Mutating a nanobody against the bacterial putative metal-dependent hydrolase DJ90_1065

Target sequence: MDYRYPIGKFEFTGKISTAQREQWIREIETLPARMRQAVEGLSEDQLNLPYREGGWTLRQVVHHVADSHINAYTRFKLALTEDNPTIRPYFEDRWAELPDSMADIGVSLALLEALHQRWVILLKALSEADYERTFQHPESGTTTSLAYNLGTYAWHGNHHLAHITSLRTRLVL

Starting nanobody (VHH) sequence: EVQLVESGGGVVQPGGSLRLSCVASRIISDDFMMAWYRQTPGNQRDWLATIVSDGRIHYADSVKGRFTVSRDNAKNTVYLQMNSLRPEDTALYYCRDVEKMYWGQGTLVTVSS

Predicted complex (target, then binder):
């Protein structure tokens, strides 16, 4: 098993249907509760175990999902209010080493719940034309549609959830 | 097939010490995680400690400060040093190769006067 990509990488080709977007919105909507369930009952020492060799601790994974989804939410708003804006990437590995990534996970679990509530309200209200709006990555020059970015972050939440659940299975927790 | 063999169990008085060993029958390499568990009759196996390939070690609250894990890669062995033993530490002790999901057969520790 590939513990780094336990559900594989996100890939999607062709036109993104309304049904596909609705599925991804549902995945984003349920992620905070699924994340809370995945960490339920873990001790502080267990949260400090890495999910794979050379990987983040489970604690860092939880805080990373919050950091990542704050950035993703912001990029949605930028693309909806500006014409193909250039987004600012961030160094996720460096963010994961900052002192607040060592804090009680409850803070980021609560943050995800509130953030995803607002995010889902936005996502459900967007038109077809809104989902065709784009932003640009400065490093690659790649243009990303909001429809594709929706799928990316539905996958991203599931990806990191699987990091936690896979380790729990391997450690018999 | 690789087997893990625990040894070093026995009978000890409260306050005493024991050192358990876990040896692989073939290869115990730089495996990502090795872990110790214990089991009392009628209960699930309880996680006690984990040693990661990068040298980090994590302990359950119930044994922190009393138990120490170490590794000798030249001997393909992981150790559990148990100090200040109490009657509630009486259990069957297992090691696990977490990445390969292997269990040993267990070694019995009895703490009694």
């Amino acid at each position: 098993m590939d513990y780094r990509y336990p559900i594989g990488k996100f890939e999607f080709t062709g036109k993104i249907s309304t049904a596909q977007r609705e599925q991804w919105i549902r995945e984003i909507e349920t992620l905070p509760a699924r994340m809370r369930q995945a960490v339920e009952g873990l001790s502080e020492d267990q949260l400090n175990l890495p999910y794979r060799e050379g990987g983040w601790t489970l604690r860092q994974v939880v805080h990373h999902v919050a950091d990542s989804h704050i950035n993703a939410y912001t990029r949605f708003k930028l693309a909806l209010t500006e014409d193909n804006p250039t987004i600012r990437p961030y160094f996720e590995d460096r963010w994961a080493e900052l002192p607040d990534s060592m804090a009680d996970i409850g803070v980021s679990l609560a943050l995800l719940e509130a953030l995803h509530q607002r995010w889902v309200i936005l996502l459900k209200a967007l038109s077809e034309a809104d989902y065709e709006r784009t932003f640009q990555h400065p490093e690659s020059g790649t243009t990303t549609s909001l429809a594709y970015n929706l799928g990316t972050y539905a996958w991203h939440g599931n990806h990191h959830l699987a990091h936690i659940t896979s380790l729990r299975t391997r450690l018999v927790l | 097939e690789v087997q893990l063999v625990e040894s070093g169990g026995g009978v000890v008085q409260p306050g005493g010490s024991l050192r358990l060993s876990c040896v692989a029958s073939r290869i115990i390499s730089d495996d990502f995680m090795m872990a110790w568990y214990r089991q009392t009759p009628g209960n699930q196996r309880d996680w006690l400690a984990t040693i990661v390939s990068d040298g980090r070690i994590h302990y359950a609250d119930s044994v922190k400060g009393r138990f120490t894990v170490s590794r000798d890669n030249a001997k393909n062995t992981v150790y559990l040093q148990m100090n200040s033993l109490r009657p509630e530490d009486t259990a069957l002790y297992y090691c696990r190769d977490v990445e390969k999901m292997y269990w040993g057969q267990g070694t019995l520790v009895t703490v009694s006067s």

The site joins two helix-and-loop stretches of the target, Asp45 to Glu53 and Leu167 to Leu173, with Tyr3 alongside. It mixes hydrophobic side chains with charged ones. Numbering is sequential along each chain and follows no antibody scheme.

All structures and effects here are computed, by comparing predicted interfaces, rather than measured. Each design is made from, and judged against, the best one so far, called the template. Mutations are always in the binder.

How would you describe the impact of p.Met33Trp + p.His58Trp + p.Met101Leu on binding?

Result: Strongly positive, the prediction suggests. In CDR1, Trp33 keeps methionine's contacts with target Pro50, Leu167 and Leu171, trading Leu49 for Arg52 and Glu53. In CDR2, His58 lies against target Asp45, Asn48 and Leu49, whereas Trp58 covers Leu49 and Pro50 and hydrogen-bonds to the Asn48 backbone. CDR3 position 101 stays against target Arg170, while binder Lys64 loses its salt bridge to target Asp45. The larger rings plausibly cover the hydrophobic surface better, though no mutation is isolated. All three enter the template.

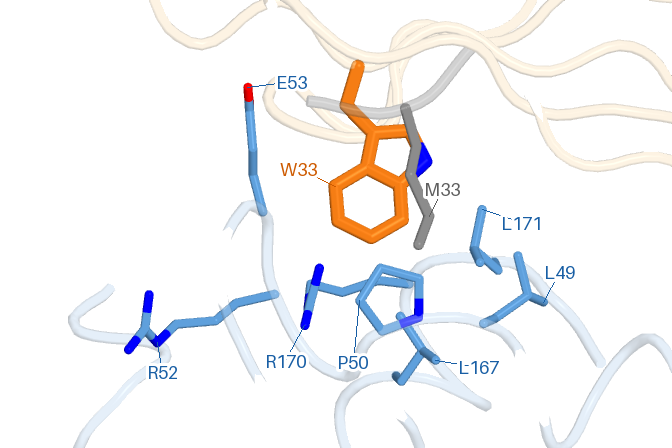
Mutation p.Met33Trp, old side chain gray and new orange, with target residues including Pro50, Leu167 and Leu171 in blue. The close-ups each come from a single predicted structure, whose polar contacts are dashed; the text follows the consensus of the predictions, so the two can differ.

What's the verdict on p.Thr50Arg + p.Trp58Ser?

Result: Unfavourable, with much weaker predicted binding. In the template's CDR2, Thr50 grazes target Leu49 and Leu171, and Trp58 covers target Leu49 and Pro50. The new design cannot be placed reliably. Putting a long, charged side chain beside leucines could be costly, as could removing the ring.

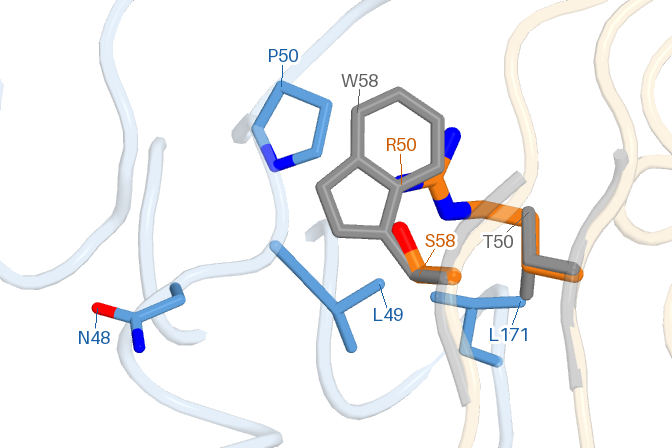
Mutations p.Thr50Arg + p.Trp58Ser overlaid on the template's pose, near target Asn48, Leu49, Pro50 and Leu171.

Would p.Arg96Glu + p.Glu99Gln leave the nanobody binding any differently from the template?

Result: Yes, far more weakly, as modelled. In the template's CDR3, Arg96 hydrogen-bonds to the target's Arg170 backbone and Glu99 to its Tyr3. No dependable complex emerges with the mutations. Glutamate reverses arginine's charge and cannot donate its hydrogen bond, but either mutation may contribute.

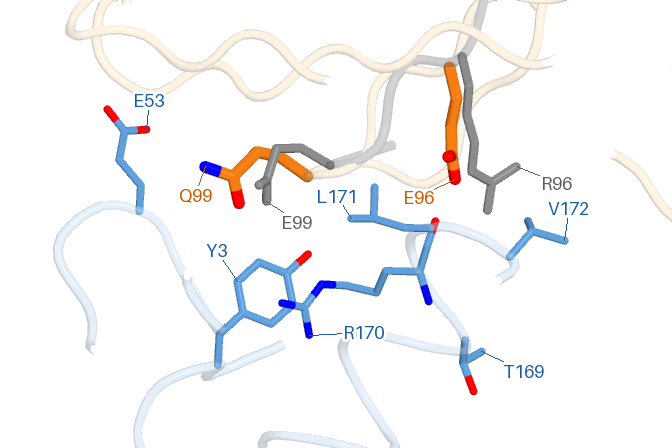
Mutations p.Arg96Glu + p.Glu99Gln, with target Tyr3, Arg170 and Val172.

How's binding affected by p.Tyr59Phe + p.Arg96Thr?

Result: Very negatively, in the prediction. CDR2 Tyr59, which only brushes target Asp45, loses its hydroxyl. Threonine may be too short to reach the target's Arg170 backbone as Arg96 does, although the binder's placement is too uncertain to tell.

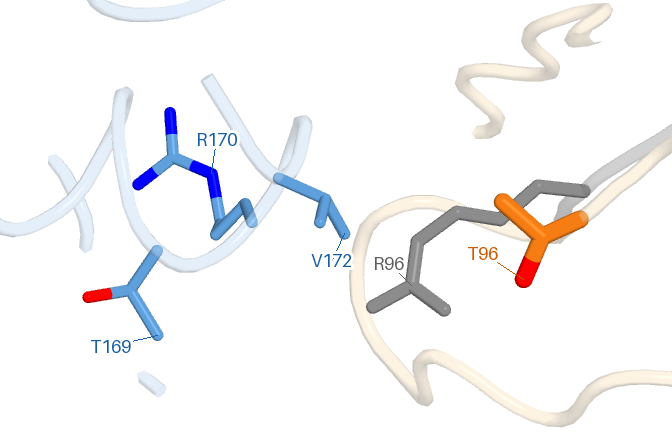
Mutation p.Arg96Thr, with target Thr169, Arg170 and Val172.

If the template acquires p.Glu99Val, which direction would binding move?

Result: Upward, the prediction says. CDR3 Glu99 rests against target Tyr3 and hydrogen-bonds to it, while the small, uncharged valine hardly reaches it. That bond appears dispensable, but the contacts do not explain the gain. Val99 is carried forward.

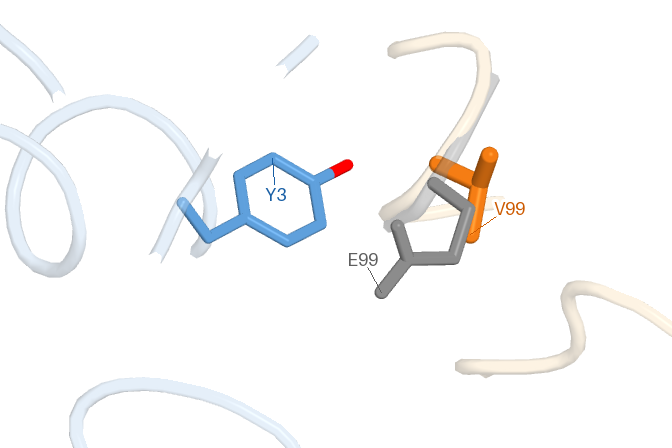
Mutation p.Glu99Val beside target Tyr3.

Does the p.Asp54Phe design gain or lose affinity for the target?

Result: It loses a great deal of predicted affinity. CDR2 Asp54 hydrogen-bonds through its backbone to target Glu53, despite their neighbouring negative charges. Phenylalanine removes that repulsion, yet no convincing binding arrangement is found. A bulky hydrophobic group may suit this loop poorly.

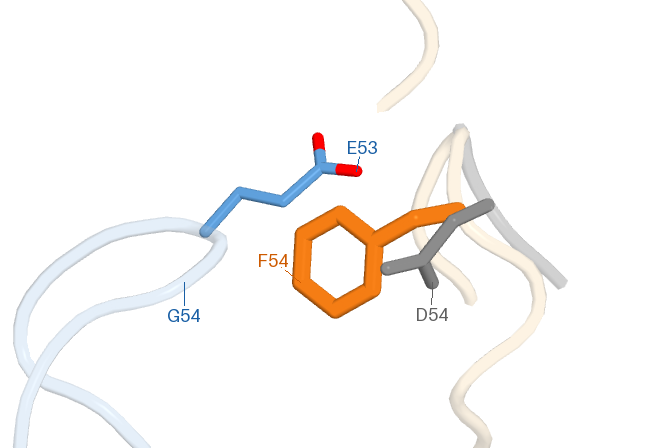
Mutation p.Asp54Phe superimposed on the template's pose, near target Glu53 and Gly54.

How would you describe the impact of p.Ser53Leu + p.Arg96Asn + p.Val99Ala on binding?

Result: Strongly negative, as computed. CDR2 Ser53 hydrogen-bonds to target Glu53, which a leucine side chain cannot do. The other mutations shorten Arg96, which reaches target Arg170 and Val172, and Val99, which skims target Tyr3. Without a trustworthy complex, the cause stays open.

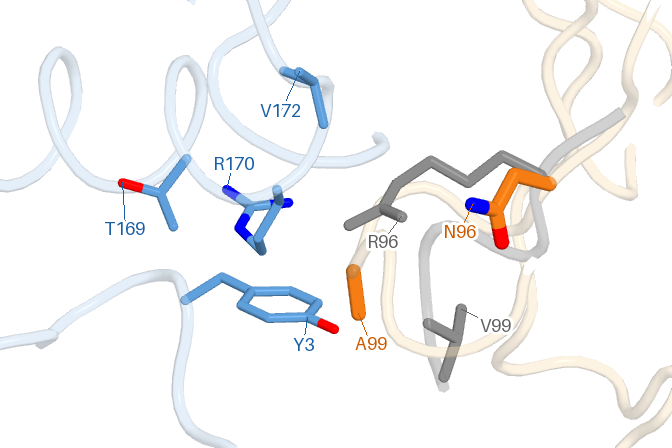
Mutations p.Arg96Asn + p.Val99Ala overlaid on the template's pose, near target Tyr3, Arg170 and Val172.

What's the verdict on p.Phe32Leu + p.Tyr59Phe + p.Arg96Tyr?

Result: Unfavourable, with far weaker binding expected. Tyr96 preserves arginine's hydrogen bond to the target's Arg170 backbone and its contact with Val172. CDR1 position 32 and CDR2 position 59 still only graze target Glu53 and Asp45, respectively. Binder Asp31 now approaches target Glu53, a possible repulsion, but the contacts offer no clear explanation. Keeping the hydrogen bond at position 96 does not rescue this combination.

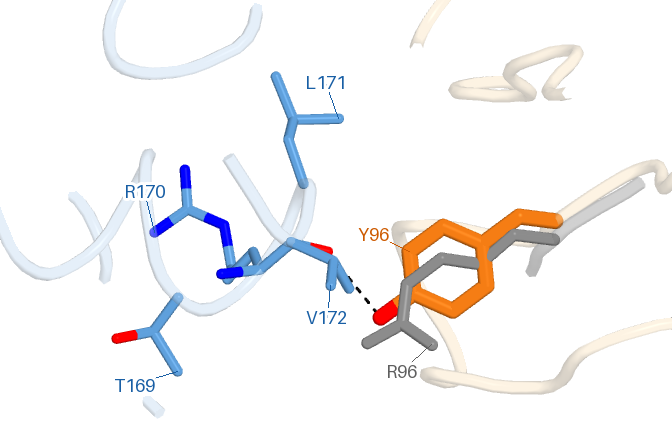
Mutation p.Arg96Tyr, with target Arg170, Leu171 and Val172.

Would p.Asp54Leu leave the nanobody binding any differently from the template?

Result: Yes, much more weakly, by prediction. Leu54 keeps the backbone hydrogen bond to target Glu53 and replaces the charge repulsion with packing, so the contacts do not account for the loss. With phenylalanine also faring badly, aspartate may be supporting the loop's shape or its exposure to water.

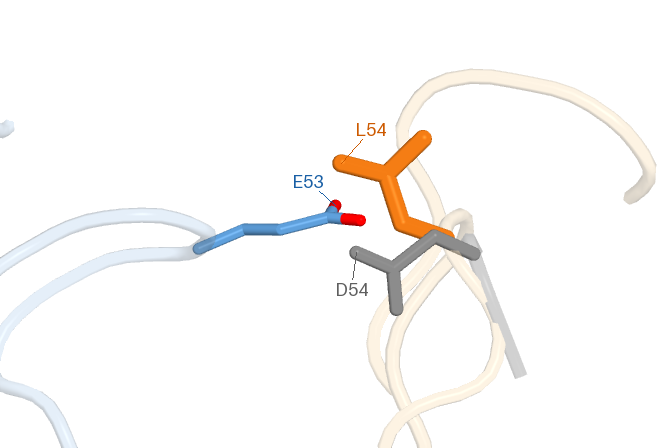
Mutation p.Asp54Leu beside target Glu53.

How's binding affected by p.Val52Arg + p.Tyr59Leu + p.Val98Ala?

Result: Very negatively, as modelled. In the template, CDR2 Val52 leans on target Glu53, Tyr59 brushes target Asp45, and CDR3 Val98 sits against target Arg170 and Leu171. The new contacts cannot be read reliably. Crowding at position 52 or lost packing at 98 could outweigh any attraction between the new arginine and target Glu53.

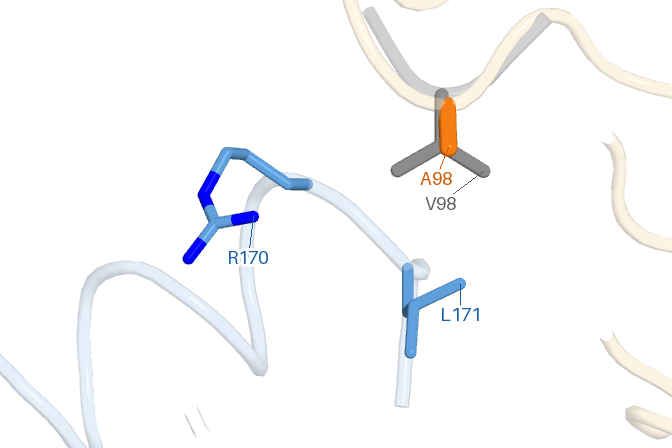
Mutation p.Val98Ala laid over the template's pose, near target Arg170 and Leu171.

If the template acquires p.Trp33Arg, which direction would binding move?

Result: Sharply downward, the prediction says. Trp33 bridges both target stretches, touching Pro50 and Arg52 in one and Leu167 and Leu171 in the other. With arginine, the binder finds no clear position. This lone mutation suggests that a flexible, charged side chain cannot replace a broad ring on this largely hydrophobic patch.

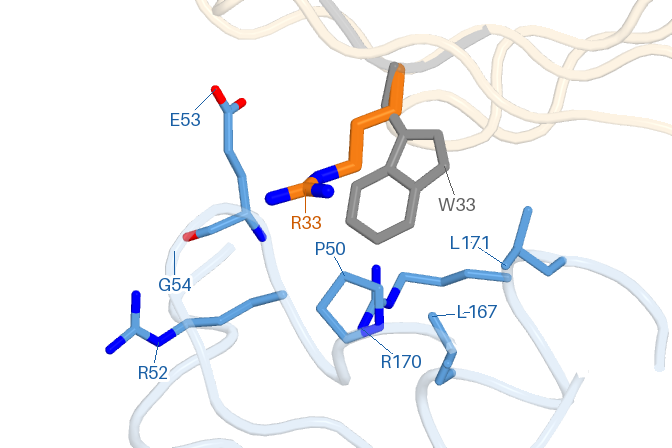
Mutation p.Trp33Arg overlaid on the template's pose, near target Pro50, Arg52, Leu167 and Leu171.

Does the p.Ala35Gln + p.Tyr59Trp design gain or lose affinity for the target?

Result: Its computed affinity falls steeply. CDR1 Ala35 just reaches target Leu171, as Tyr59 does target Asp45. Both replacements are larger, and the resulting complex is uncertain. One or both positions may lack spare room despite their light contact.

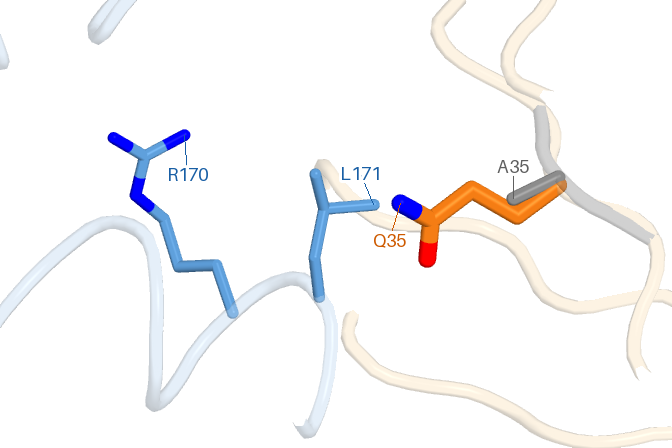
Mutation p.Ala35Gln superimposed on the template's pose, near target Arg170 and Leu171.

How would you describe the impact of p.Thr50Arg + p.Leu101Asp on binding?

Result: Strongly negative, by prediction. Aspartate could in principle pair with target Arg170, but it sacrifices the nonpolar surface that Leu101 lays against it. Arginine again replaces the small Thr50 near target Leu49 and Leu171. Neither design with binder Arg50 yields a reliable complex, which makes it suspect, though it is never tested alone.

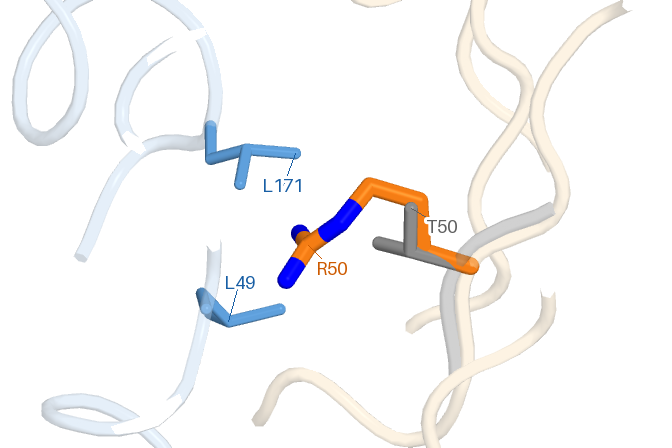
Mutation p.Thr50Arg laid over the template's pose, near target Leu49 and Leu171.

What's the verdict on p.Trp33Ile + p.Val52Tyr?

Result: Unfavourable, with much weaker modelled binding. Ile33 gives up tryptophan's contacts with target Pro50, Arg52, Leu167 and Leu171, and merely skims Glu53. Tyr52 keeps valine's contact with target Glu53 and adds Pro50. Hydrophobicity without reach seems insufficient at position 33, although the tyrosine may share the blame.

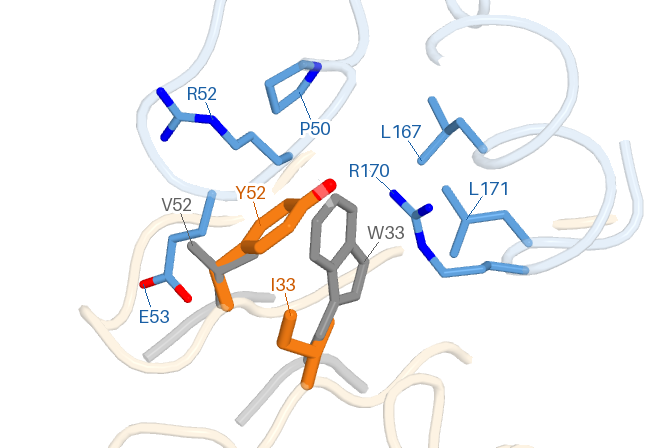
Mutations p.Trp33Ile + p.Val52Tyr, with target Pro50, Glu53, Leu167 and Leu171.

Would p.Asp31Glu + p.Arg56Lys leave the nanobody binding any differently from the template?

Result: Yes, more strongly, as predicted. Both mutations preserve charge. CDR1 position 31 has no lasting target contact before or after. In CDR2, Arg56 grazes target Glu53 and Gly54, while Lys56 touches nothing on the target consistently. The contacts leave the gain unexplained, and both mutations join the template.

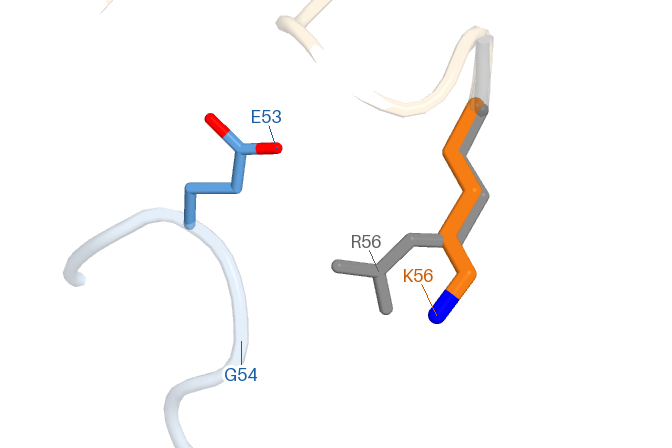
Mutation p.Arg56Lys, with target Glu53 and Gly54.

How's binding affected by p.Val52Asn?

Result: Very negatively, as computed. Asn52 lies against target Glu53 just as valine does, but binder Trp33 loses target Leu171, and binder Asp54 loses its backbone hydrogen bond to target Glu53. The compact, nonpolar valine may help hold these neighbours in place.

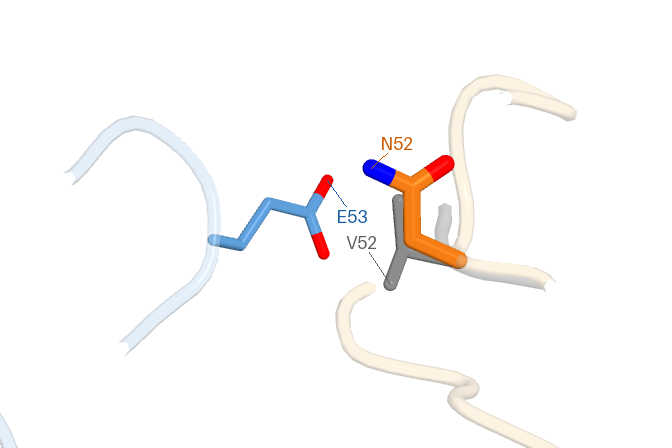
Mutation p.Val52Asn beside target Glu53.

If the template acquires p.Trp33Met + p.Lys56Arg, which direction would binding move?

Result: Far downward, the prediction says. Both mutations restore starting residues. Met33 only brushes target Pro50, Glu53, Leu167 and Leu171, and position 56 remains without a stable contact. Binder Lys64 regains its salt bridge to target Asp45, but binder Asp54 loses its hydrogen bond to target Glu53 and binder Arg96 its contact with target Val172. Losing the tryptophan's packing is the likelier cause, though it is not isolated.

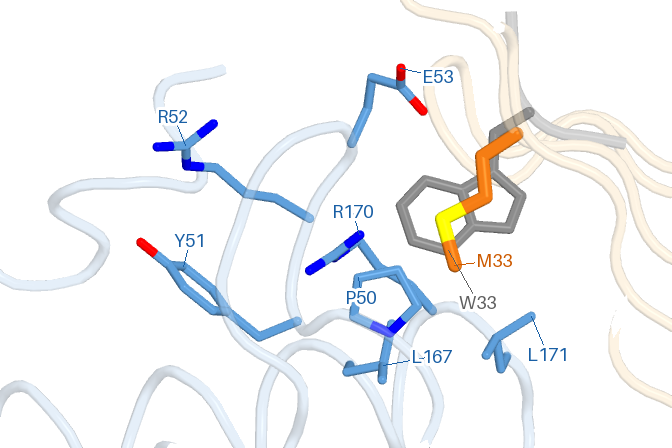
Mutation p.Trp33Met, with target Pro50, Arg52, Leu167 and Leu171.

Does the p.Glu31Leu + p.Val98Ser + p.Leu101Val design gain or lose affinity for the target?

Result: It is expected to lose a great deal. Glu31 has no regular target partner, but Val98 and Leu101 both rest on target Arg170, and Val98 also meets target Leu171. Smaller side chains could thin this CDR3 packing, though the complex is too uncertain to confirm it.

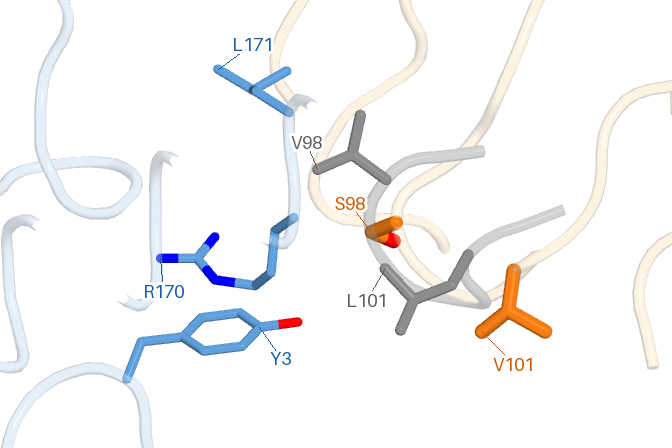
Mutations p.Val98Ser + p.Leu101Val overlaid on the template's pose, near target Tyr3, Arg170 and Leu171.

The best design overall carries p.Asp31Glu + p.Met33Trp + p.Arg56Lys + p.His58Trp + p.Glu99Val + p.Met101Leu. It is predicted to bind far better than the starting nanobody, with a confidently modelled interface.

Final sequence: EVQLVESGGGVVQPGGSLRLSCVASRIISDEFWMAWYRQTPGNQRDWLATIVSDGKIWYADSVKGRFTVSRDNAKNTVYLQMNSLRPEDTALYYCRDVVKLYWGQGTLVTVSS

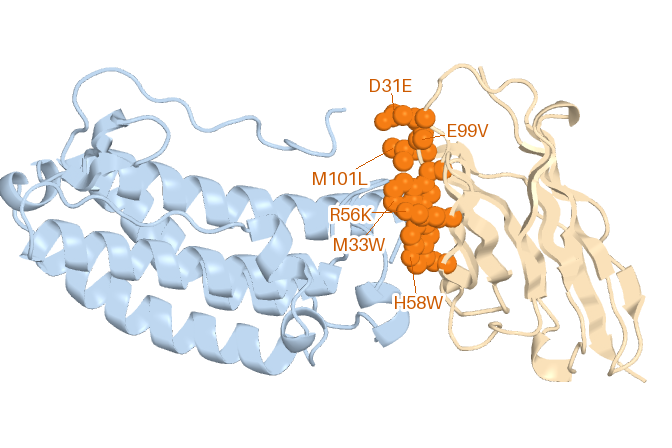
The whole final complex, target pale blue and binder pale orange, with side chains that differ from the start as orange spheres.

What does this target want from a binder?

The predictions favour broad aromatic side chains on the hydrophobic surface: Trp33 spanning target Pro50, Arg52, Leu167 and Leu171, and, on less direct evidence, Trp58 over target Leu49 and Pro50. In CDR3 they favour aliphatic Val98 and Leu101 against target Arg170, with Arg96 bonding to its backbone, although these positions change only in combinations. Valine is preferred to glutamate at 99. Near target Glu53, they favour a compact, nonpolar Val52 followed by small, polar Ser53 and Asp54. The unmutated framework aromatics complete the interface: Tyr37 meets target Leu171, Trp47 meets target Gln46, Leu49 and Leu173, and Trp103 meets target Val172.

The predictions argue against smaller or charged residues at binder position 33, asparagine at 52 and bulky hydrophobic residues at 54, even when these remove a charge repulsion. More tentatively, they discourage putting arginine at 50, replacing Arg96 and trimming the side chains at 98 and 101.